Student: The target is methionine aminopeptidase: MREAGRIVAQCHAVLEKSIQPGITTKELDQIAEKFILAAGGIPSFKGHHGFPACICTSINDVICHGIPDQTALQDGDVITIDIGVKLEGYHGDSAWSYAVGPITPALAQLMRVTKECLDLGIEQARPGKRIGDIGAVIQRYAEQFHYGVVREFCGHGIGQNLWEEPQIPHYGQPGRGPVIKPGMVIAIEPMITNGKWQAKIDRDGWTARTIDNSICIQYEHTLAVLESETVILTQL

The starting minibinder is: MRRRRRRIRRLARRGLRLYKRVTRLAKEKGREDLLPQAYYFNQLSLVMETEAEMGMSEFYEVFRRRYREMREVERELRR

Computed backbone of the complex, before any changes:
């Protein structure tokens, strides 16, 4: 499982170098596929319930599940790239938002707050805590800035399947929900908007957008919960 | 909390059953273009179960709308 997560982290590093105005999301997908296959992994998302690509590429008001296509990145865009790798029967999953060229201070703040949400959520992912503790800290922090916390898409358990129990909402109440236990492997992936949290689904059946076209930022790690620490599997 | 939690769970289970029906019908009718929408709806049903366990209902009205939308998809497939 650590090796699948390492490949995911390495793939993010490769793609980050290619992010610039003019590159298409399809070109990013091709780079990712080539890297994953060369590393001996299998792209987790390709064919998953019919998803047609190796990575998700979600620009600006796209919350998640954006399909790589001929869309070229432009200065001022933010793109969230979600990468899943299966290796030796286990999945790793990580999403990261990248600025394309210069961005406004307001967008930079949304990105910083969202990354802090991930860090705060990871701090709660310890034995004896509950799933609601994760969502509560994320929601409370994000909403101090009047940002929206997406509810329709959650973190999840992960292992031999890309999606496993439990669901991990990024909102909640402290002390509520399933108990977090040693041996759990979970993904925490807050999706934070600078507007409303509600989503709409495009005609392609996959692409989720904010209902008010506000910008959505996402950061995700796969974590292993151990007795004395929680390990981030999707970092170098 | 007791009655509301039970109602939310019941709706979520109805959602999971609807997902299974629509998935089966879509495959039988060669409408695999609808499978992503069904998968998305299944994920929403699972969120509803988690909210019930947490004693929350913030997502309830959105889910009801999505449920009605999925019922329309089923109706069209049964045509």
């Amino acid at each position: 499982m650590r090796e699948a997560g390492r490949i995911v982290a390495q793939c993010h590093a490769v793609l980050e170098k290619s992010i610039q105005p003019g590159i298409t999301t399809k070109e990013l997908d091709q780079i990712a596929e080539k890297f994953i296959l060369a590393a001996g992994g299998i792209p987790s998302f390709k064919g998953h319930h019919g998803f047609p690509a190796c990575i998700c590429t979600s620009i600006n008001d796209v919350i998640c599940h954006g399909i790589p296509d001929q869309t070229a990145l432009q200065d001022g865009d933010v793109i969230t790239i979600d990468i899943g790798v299966k290796l030796e029967g286990y999945h790793g999953d990580s999403a990261w938002s990248y600025a394309v060229g210069p961005i406004t201070p307001a967008l930079a703040q949304l990105m910083r707050v969202t990354k802090e949400c991930l860090d705060l959520g990871i701090e709660q992912a310890r034995p004896g805590k509950r799933i609601g503790d994760i969502g509560a800290v994320i929601q409370r922090y994000a909403e101090q800035f009047h940002y929206g916390v997406v509810r329709e898409f959650c973190g999840h358990g992960i292992g031999q399947n890309l999606w496993e129990e439990p669901q991990i909402p990024h909102y909640g109440q402290p002390g509520r929900g399933p108990v977090i236990k040693p041996g759990m492997v979970i993904a925490i992936e807050p999706m934070i908007t600078n507007g409303k949290w509600q989503a709409k689904i495009d005609r392609d059946g996959w692409t989720a957008r904010t209902i008010d076209n506000s910008i959505c930022i996402q950061y995700e790690h796969t974590l292993a919960v151990l007795e004395s620490e929680t390990v981030i599997l999707t970092q170098l | 909390m007791r009655r509301r939690r039970r109602r939310i769970r019941r709706l979520a289970r109805r959602g999971l059953r609807l997902y299974k029906r629509v998935t089966r019908l879509a495959k039988e009718k060669g409408r695999e273009d609808l499978l992503p929408q069904a998968y998305y709806f299944n994920q929403l049903s699972l969120v509803m179960e988690t909210e019930a366990e947490m004693g929350m209902s913030e997502f309830y009205e959105v889910f009801r709308r999505r449920y009605r939308e999925m019922r329309e998809v089923e109706r069209e497939l049964r045509r």

Tutor: All structures and binding effects discussed here are predicted, and none is measured.

Student: What does L44F+F59L do to the binder?

Tutor: The calculation has no real preference, so the starting design remains the template, the best design so far. In the binder's second helix, F44 rests against target E152 just as L44 does. In the third, L59 keeps the phenylalanine's contacts with target E152 and W197 and adds R151. Elsewhere, binder Y39 stops packing on target H48, and binder Q43 loses its hydrogen bond to target W163.

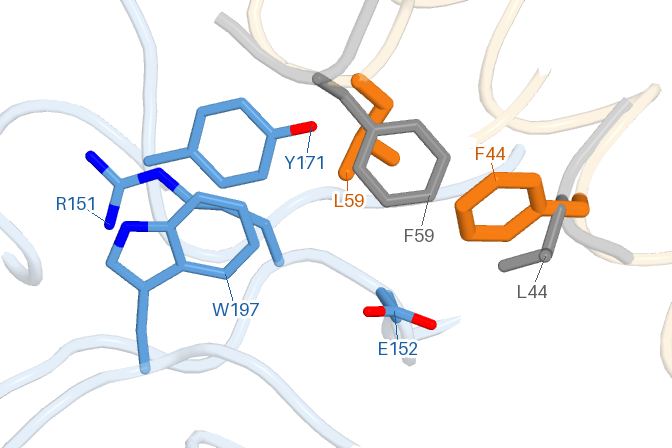
Binder changes L44F+F59L beside target R151, E152, Y171 and W197, with old side chains gray, new ones orange and target residues blue. In every panel, a dashed line is a polar contact in that particular model; the discussion ignores those that don't recur across predictions.

Student: How about Q37W+Q43N+G55K?

Tutor: It is strongly disfavored by the calculation, which finds no reliable binding arrangement. In the template, Q43 hydrogen-bonds to target W163 and Q167, while Q37 and the loop residue G55 only graze the target. A shorter asparagine might not reach those partners, but any of these changes could be responsible.

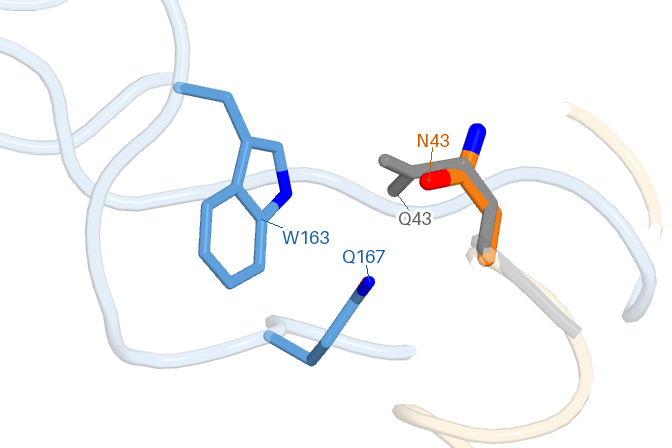
Q43N near target W163 and Q167, with the variant laid onto the template's pose.

Student: And T50Y+M54D?

Tutor: The calculation strongly disfavors this too, and cannot place the binder with confidence. The template's T50 lies against target Q167 and P169, and its M54 against P169, G172 and R176. Tyrosine may crowd that surface, or aspartate may be a poor substitute for methionine's flexible, nonpolar chain.

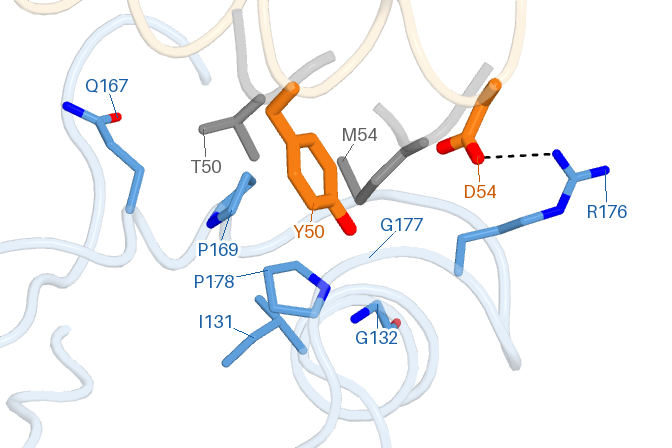
T50Y+M54D among target residues including Q167, P169, R176 and P178.

Student: What happens with Q37Y+E53D?

Tutor: This pair is favored by the calculation and becomes the template. Where Q37 only brushes target G205, Y37 packs against I201 and G205 and hydrogen-bonds to the backbone of D202 and R203. Tyrosine plausibly suits this loop by offering both a flat ring and a hydroxyl. D53 gives up the glutamate's contact with target P178, so Y37 looks the likelier contributor, though it is not tested alone.

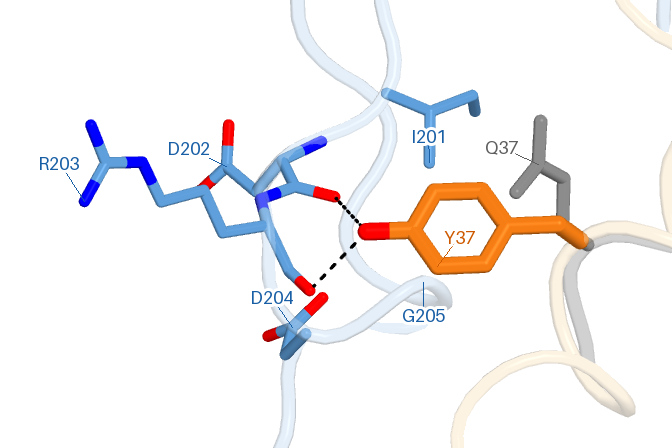
Q37Y beside the target stretch from I201 to G205.

Student: What about Y37Q+L44N+V47Y?

Tutor: That is disfavored by the calculation. Binder Y47 gains packing on target C154 and Q167, which the valine only skims in this template. However, Q37 loses the tyrosine's backbone hydrogen bonds, and N44 hardly reaches target E152. Those losses may outweigh the gain.

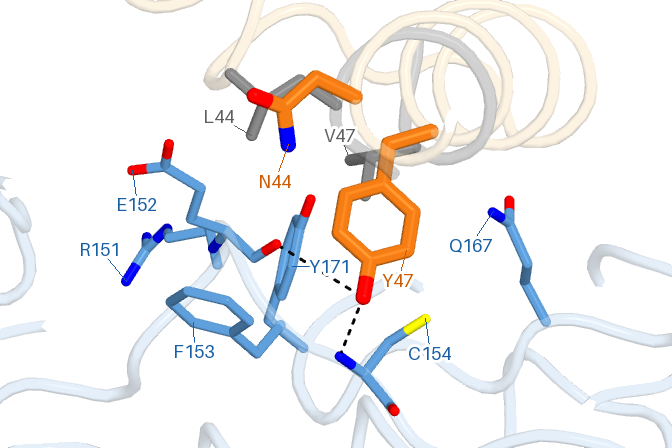
L44N+V47Y near target residues including E152, C154 and Q167.

Student: What does P36Y do on its own?

Tutor: The calculation strongly disfavors it. In the binder's second helix, P36 sits against target G205 and W206. Y36 instead meets H48, H49, L162 and W163, with the binder in a different pose. I infer that the original site suits a compact residue.

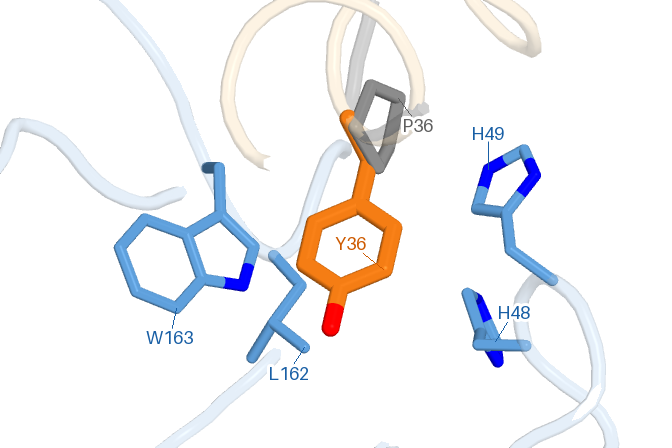
P36Y with target H48, H49, L162 and W163, the old binder laid onto the new pose.

Student: And Y39Q+Y40D?

Tutor: It is heavily disfavored, with no dependable pose predicted. Binder Y39 hydrogen-bonds to target H48 and packs against H49 and W206. Binder Y40 hydrogen-bonds to target E152 and packs against F153 and I201. The pair removes both rings and may put a negative charge near E152, but their separate costs are unknown.

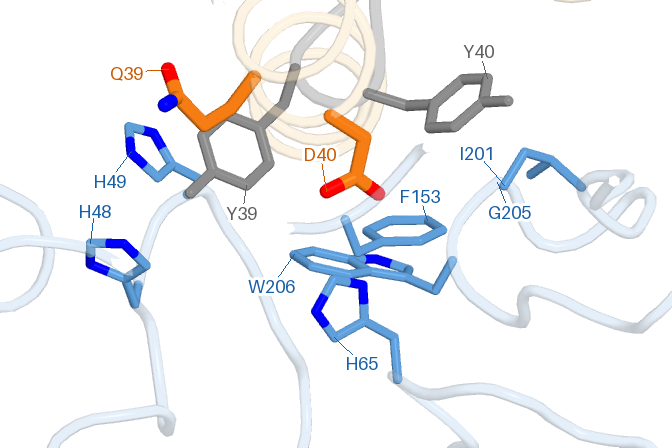
Y39Q+Y40D among target residues including H48, H49, F153, I201 and W206.

Student: How does F59L fare alone?

Tutor: The calculation favors it, and it joins the template. Leucine again adds target R151 to the contacts with E152 and W197, so its branched shape may fit better than a flat ring. Binder Y40 trades its hydrogen bond to target E152 for bonds to H65 and the W206 backbone, while binder Y39 loses its bond to target H48. L44F may have masked the benefit earlier, although the template also differed then.

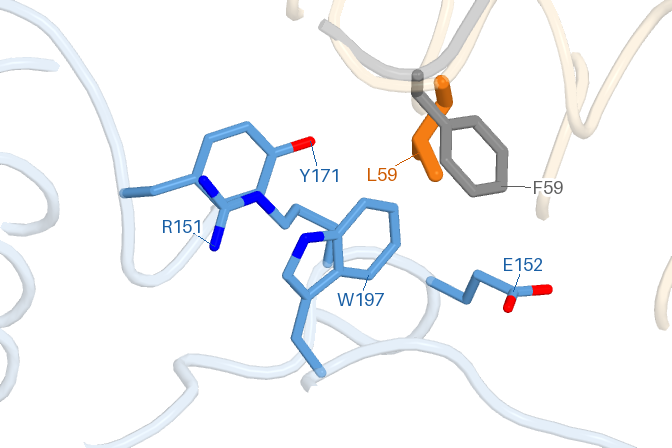
F59L beside target R151, E152, Y171 and W197.

Student: What about E51N?

Tutor: This change is strongly disfavored by the calculation. In the second helix, E51 both packs against target Y171 and hydrogen-bonds to it. With the shorter, uncharged asparagine, the binder adopts another pose, where N51 bonds to the backbone of target A199. Glutamate's reach and charge probably help hold the original arrangement.

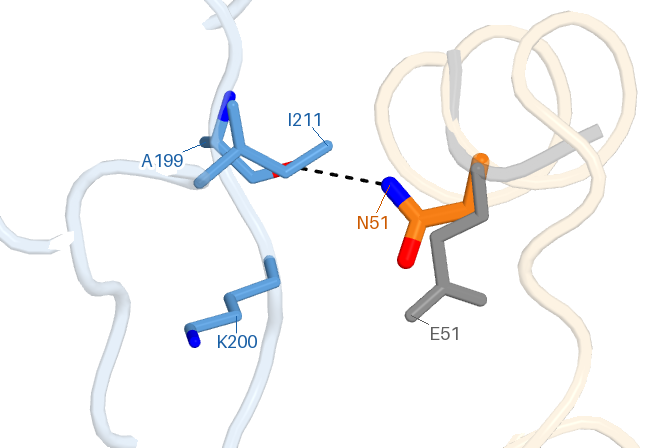
E51N with target A199, K200 and I211, the old binder laid onto the new pose.

Student: And Y40A+L59I+V62R?

Tutor: The calculation disfavors that by a wide margin, and the pose shifts. Binder R62 gains a salt bridge to target E152 and a hydrogen bond to the A199 backbone. But I59 retains only target W197, and A40 loses the tyrosine's hold on H65, F153, I201 and W206. The new polar contacts apparently cannot make up for the lost packing.

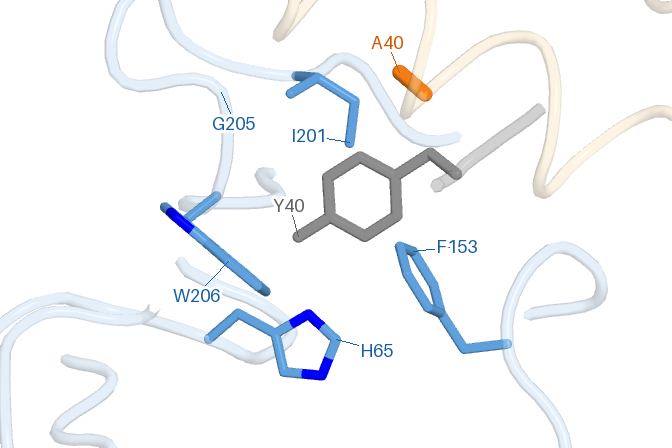
Y40A facing target H65, F153, I201, G205 and W206.

Student: What does L59Q do?

Tutor: It is sharply disfavored by the calculation. The binder takes a different pose, with Q59 against target I201, D202 and R203 instead of R151, E152 and W197. Since both phenylalanine and leucine support the original pose, this position probably needs a nonpolar side chain to cover W197 and the carbon chains of its charged neighbors.

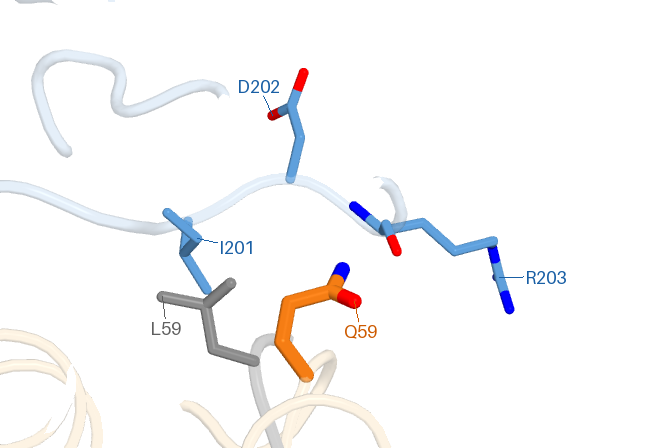
L59Q with target I201, D202 and R203, the old binder laid onto the new pose.

Student: How about P36M?

Tutor: The calculation strongly disfavors it. Like tyrosine, methionine leaves target G205 and W206 for H48, H49, L162 and W163. The pose shifts, and binder V47 comes away from target C154. Both replacements are larger than proline, so size may be the problem, though proline's rigid backbone could matter too.

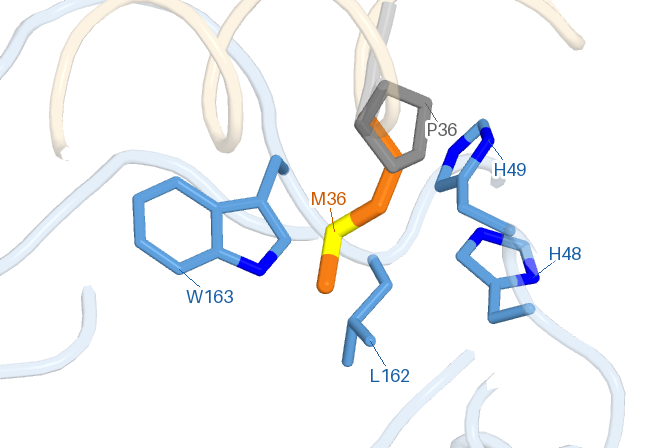
P36M with target H48, H49, L162 and W163, the old binder laid onto the new pose.

Student: What happens with F41L+D53E+E58D?

Tutor: This set is favored by the calculation and becomes the template. The changed residues' contacts do little to explain why. Binder position 41 has no steady target contact either way, and position 53 only grazes the target. In the binder's loop, D58 keeps the salt bridge to target R151 and the packing on Y171. Elsewhere, binder Y37 gains a hydrogen bond to the target's G205 backbone and Y39 regains its bond to H48, while Y40 lets go of H65 and the W206 backbone.

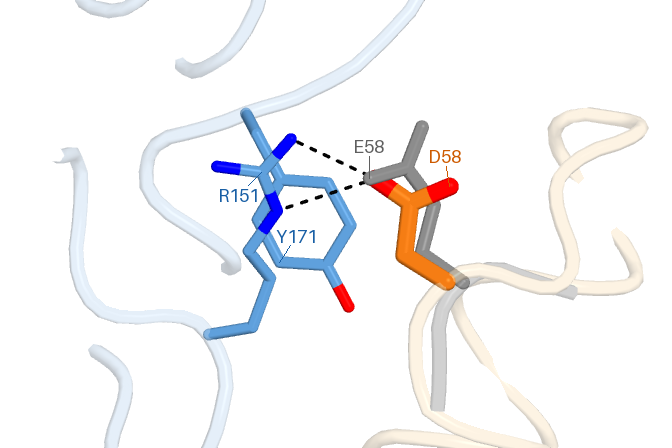
E58D beside target R151 and Y171.

Student: And Y40P+Q43L?

Tutor: That is strongly disfavored by the calculation. Binder L43 packs against target W163, which Q43 only brushes in this template. However, P40 loses the tyrosine's contacts with target E152, F153 and I201, and binder Y37 loses its backbone hydrogen bonds. Proline may distort the helix as well as removing the ring.

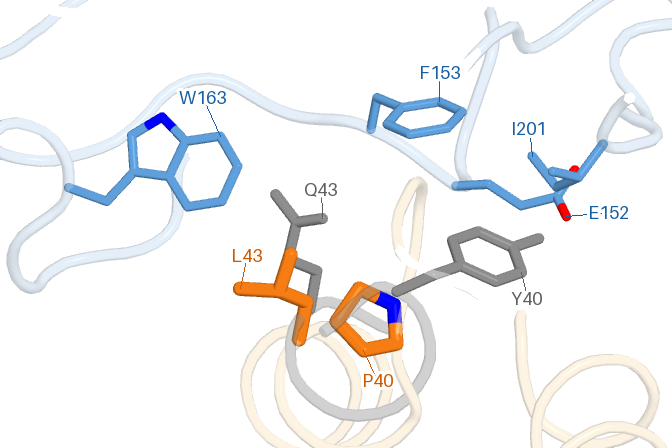
Y40P+Q43L near target E152, F153, W163 and I201.

Student: What about L46A?

Tutor: The calculation is essentially indifferent, so the template stays. Alanine still touches target Q167, which suggests that leucine's extra bulk adds little at this point on the second helix.

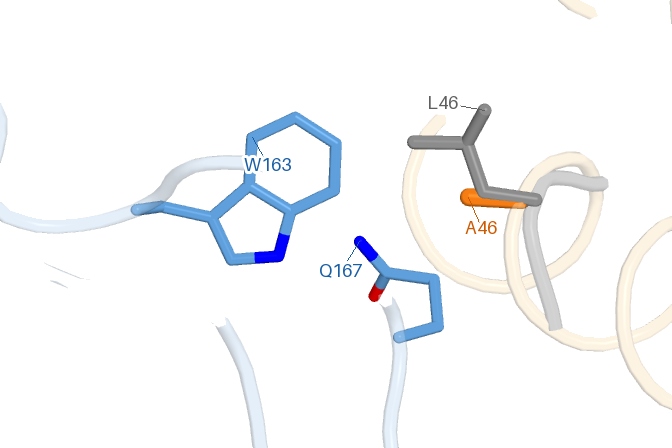
L46A beside target W163 and Q167.

Student: Which design comes out best overall?

Tutor: The one carrying Q37Y+F41L+E58D+F59L, with position 53 back at its original glutamate. The calculation favors it strongly over the start and predicts its interface with confidence.

Its sequence is: MRRRRRRIRRLARRGLRLYKRVTRLAKEKGREDLLPYAYYLNQLSLVMETEAEMGMSDLYEVFRRRYREMREVERELRR

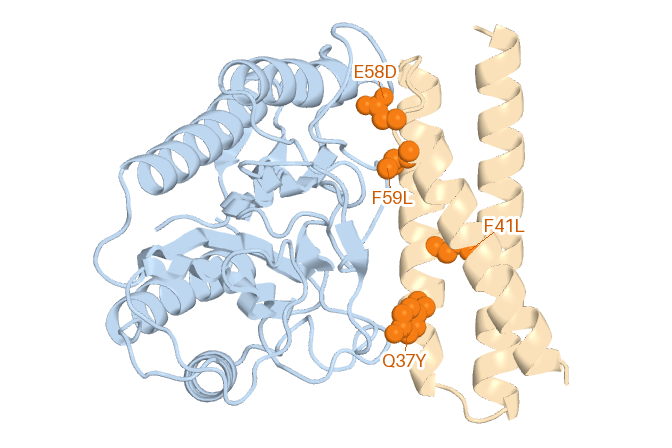
The final complex, with the target pale blue, the binder pale orange and side chains that differ from the start as orange spheres.

Student: So what does this target want from a binder?

Tutor: The predictions favor a second helix with a compact proline at 36 against target G205 and W206, and a tyrosine at 37 reaching the backbone of the target's D202–G205 loop. They favor keeping binder Y39 by target H48 and W206, and binder Y40 on target F153 and I201, although the evidence for these tyrosines comes from combined changes.

Further along, they favor glutamate at 51 for target Y171 and leucine at 59 against target R151, E152 and W197. The best design also keeps binder T50 and M54 over target P169, and an acidic residue at 58 paired with target R151. Position 46 tolerates alanine.

The things to avoid are bulky residues at 36, shortening E51 to asparagine, a polar residue like glutamine at 59, and combinations that remove the ring at 40, even when they add contacts elsewhere.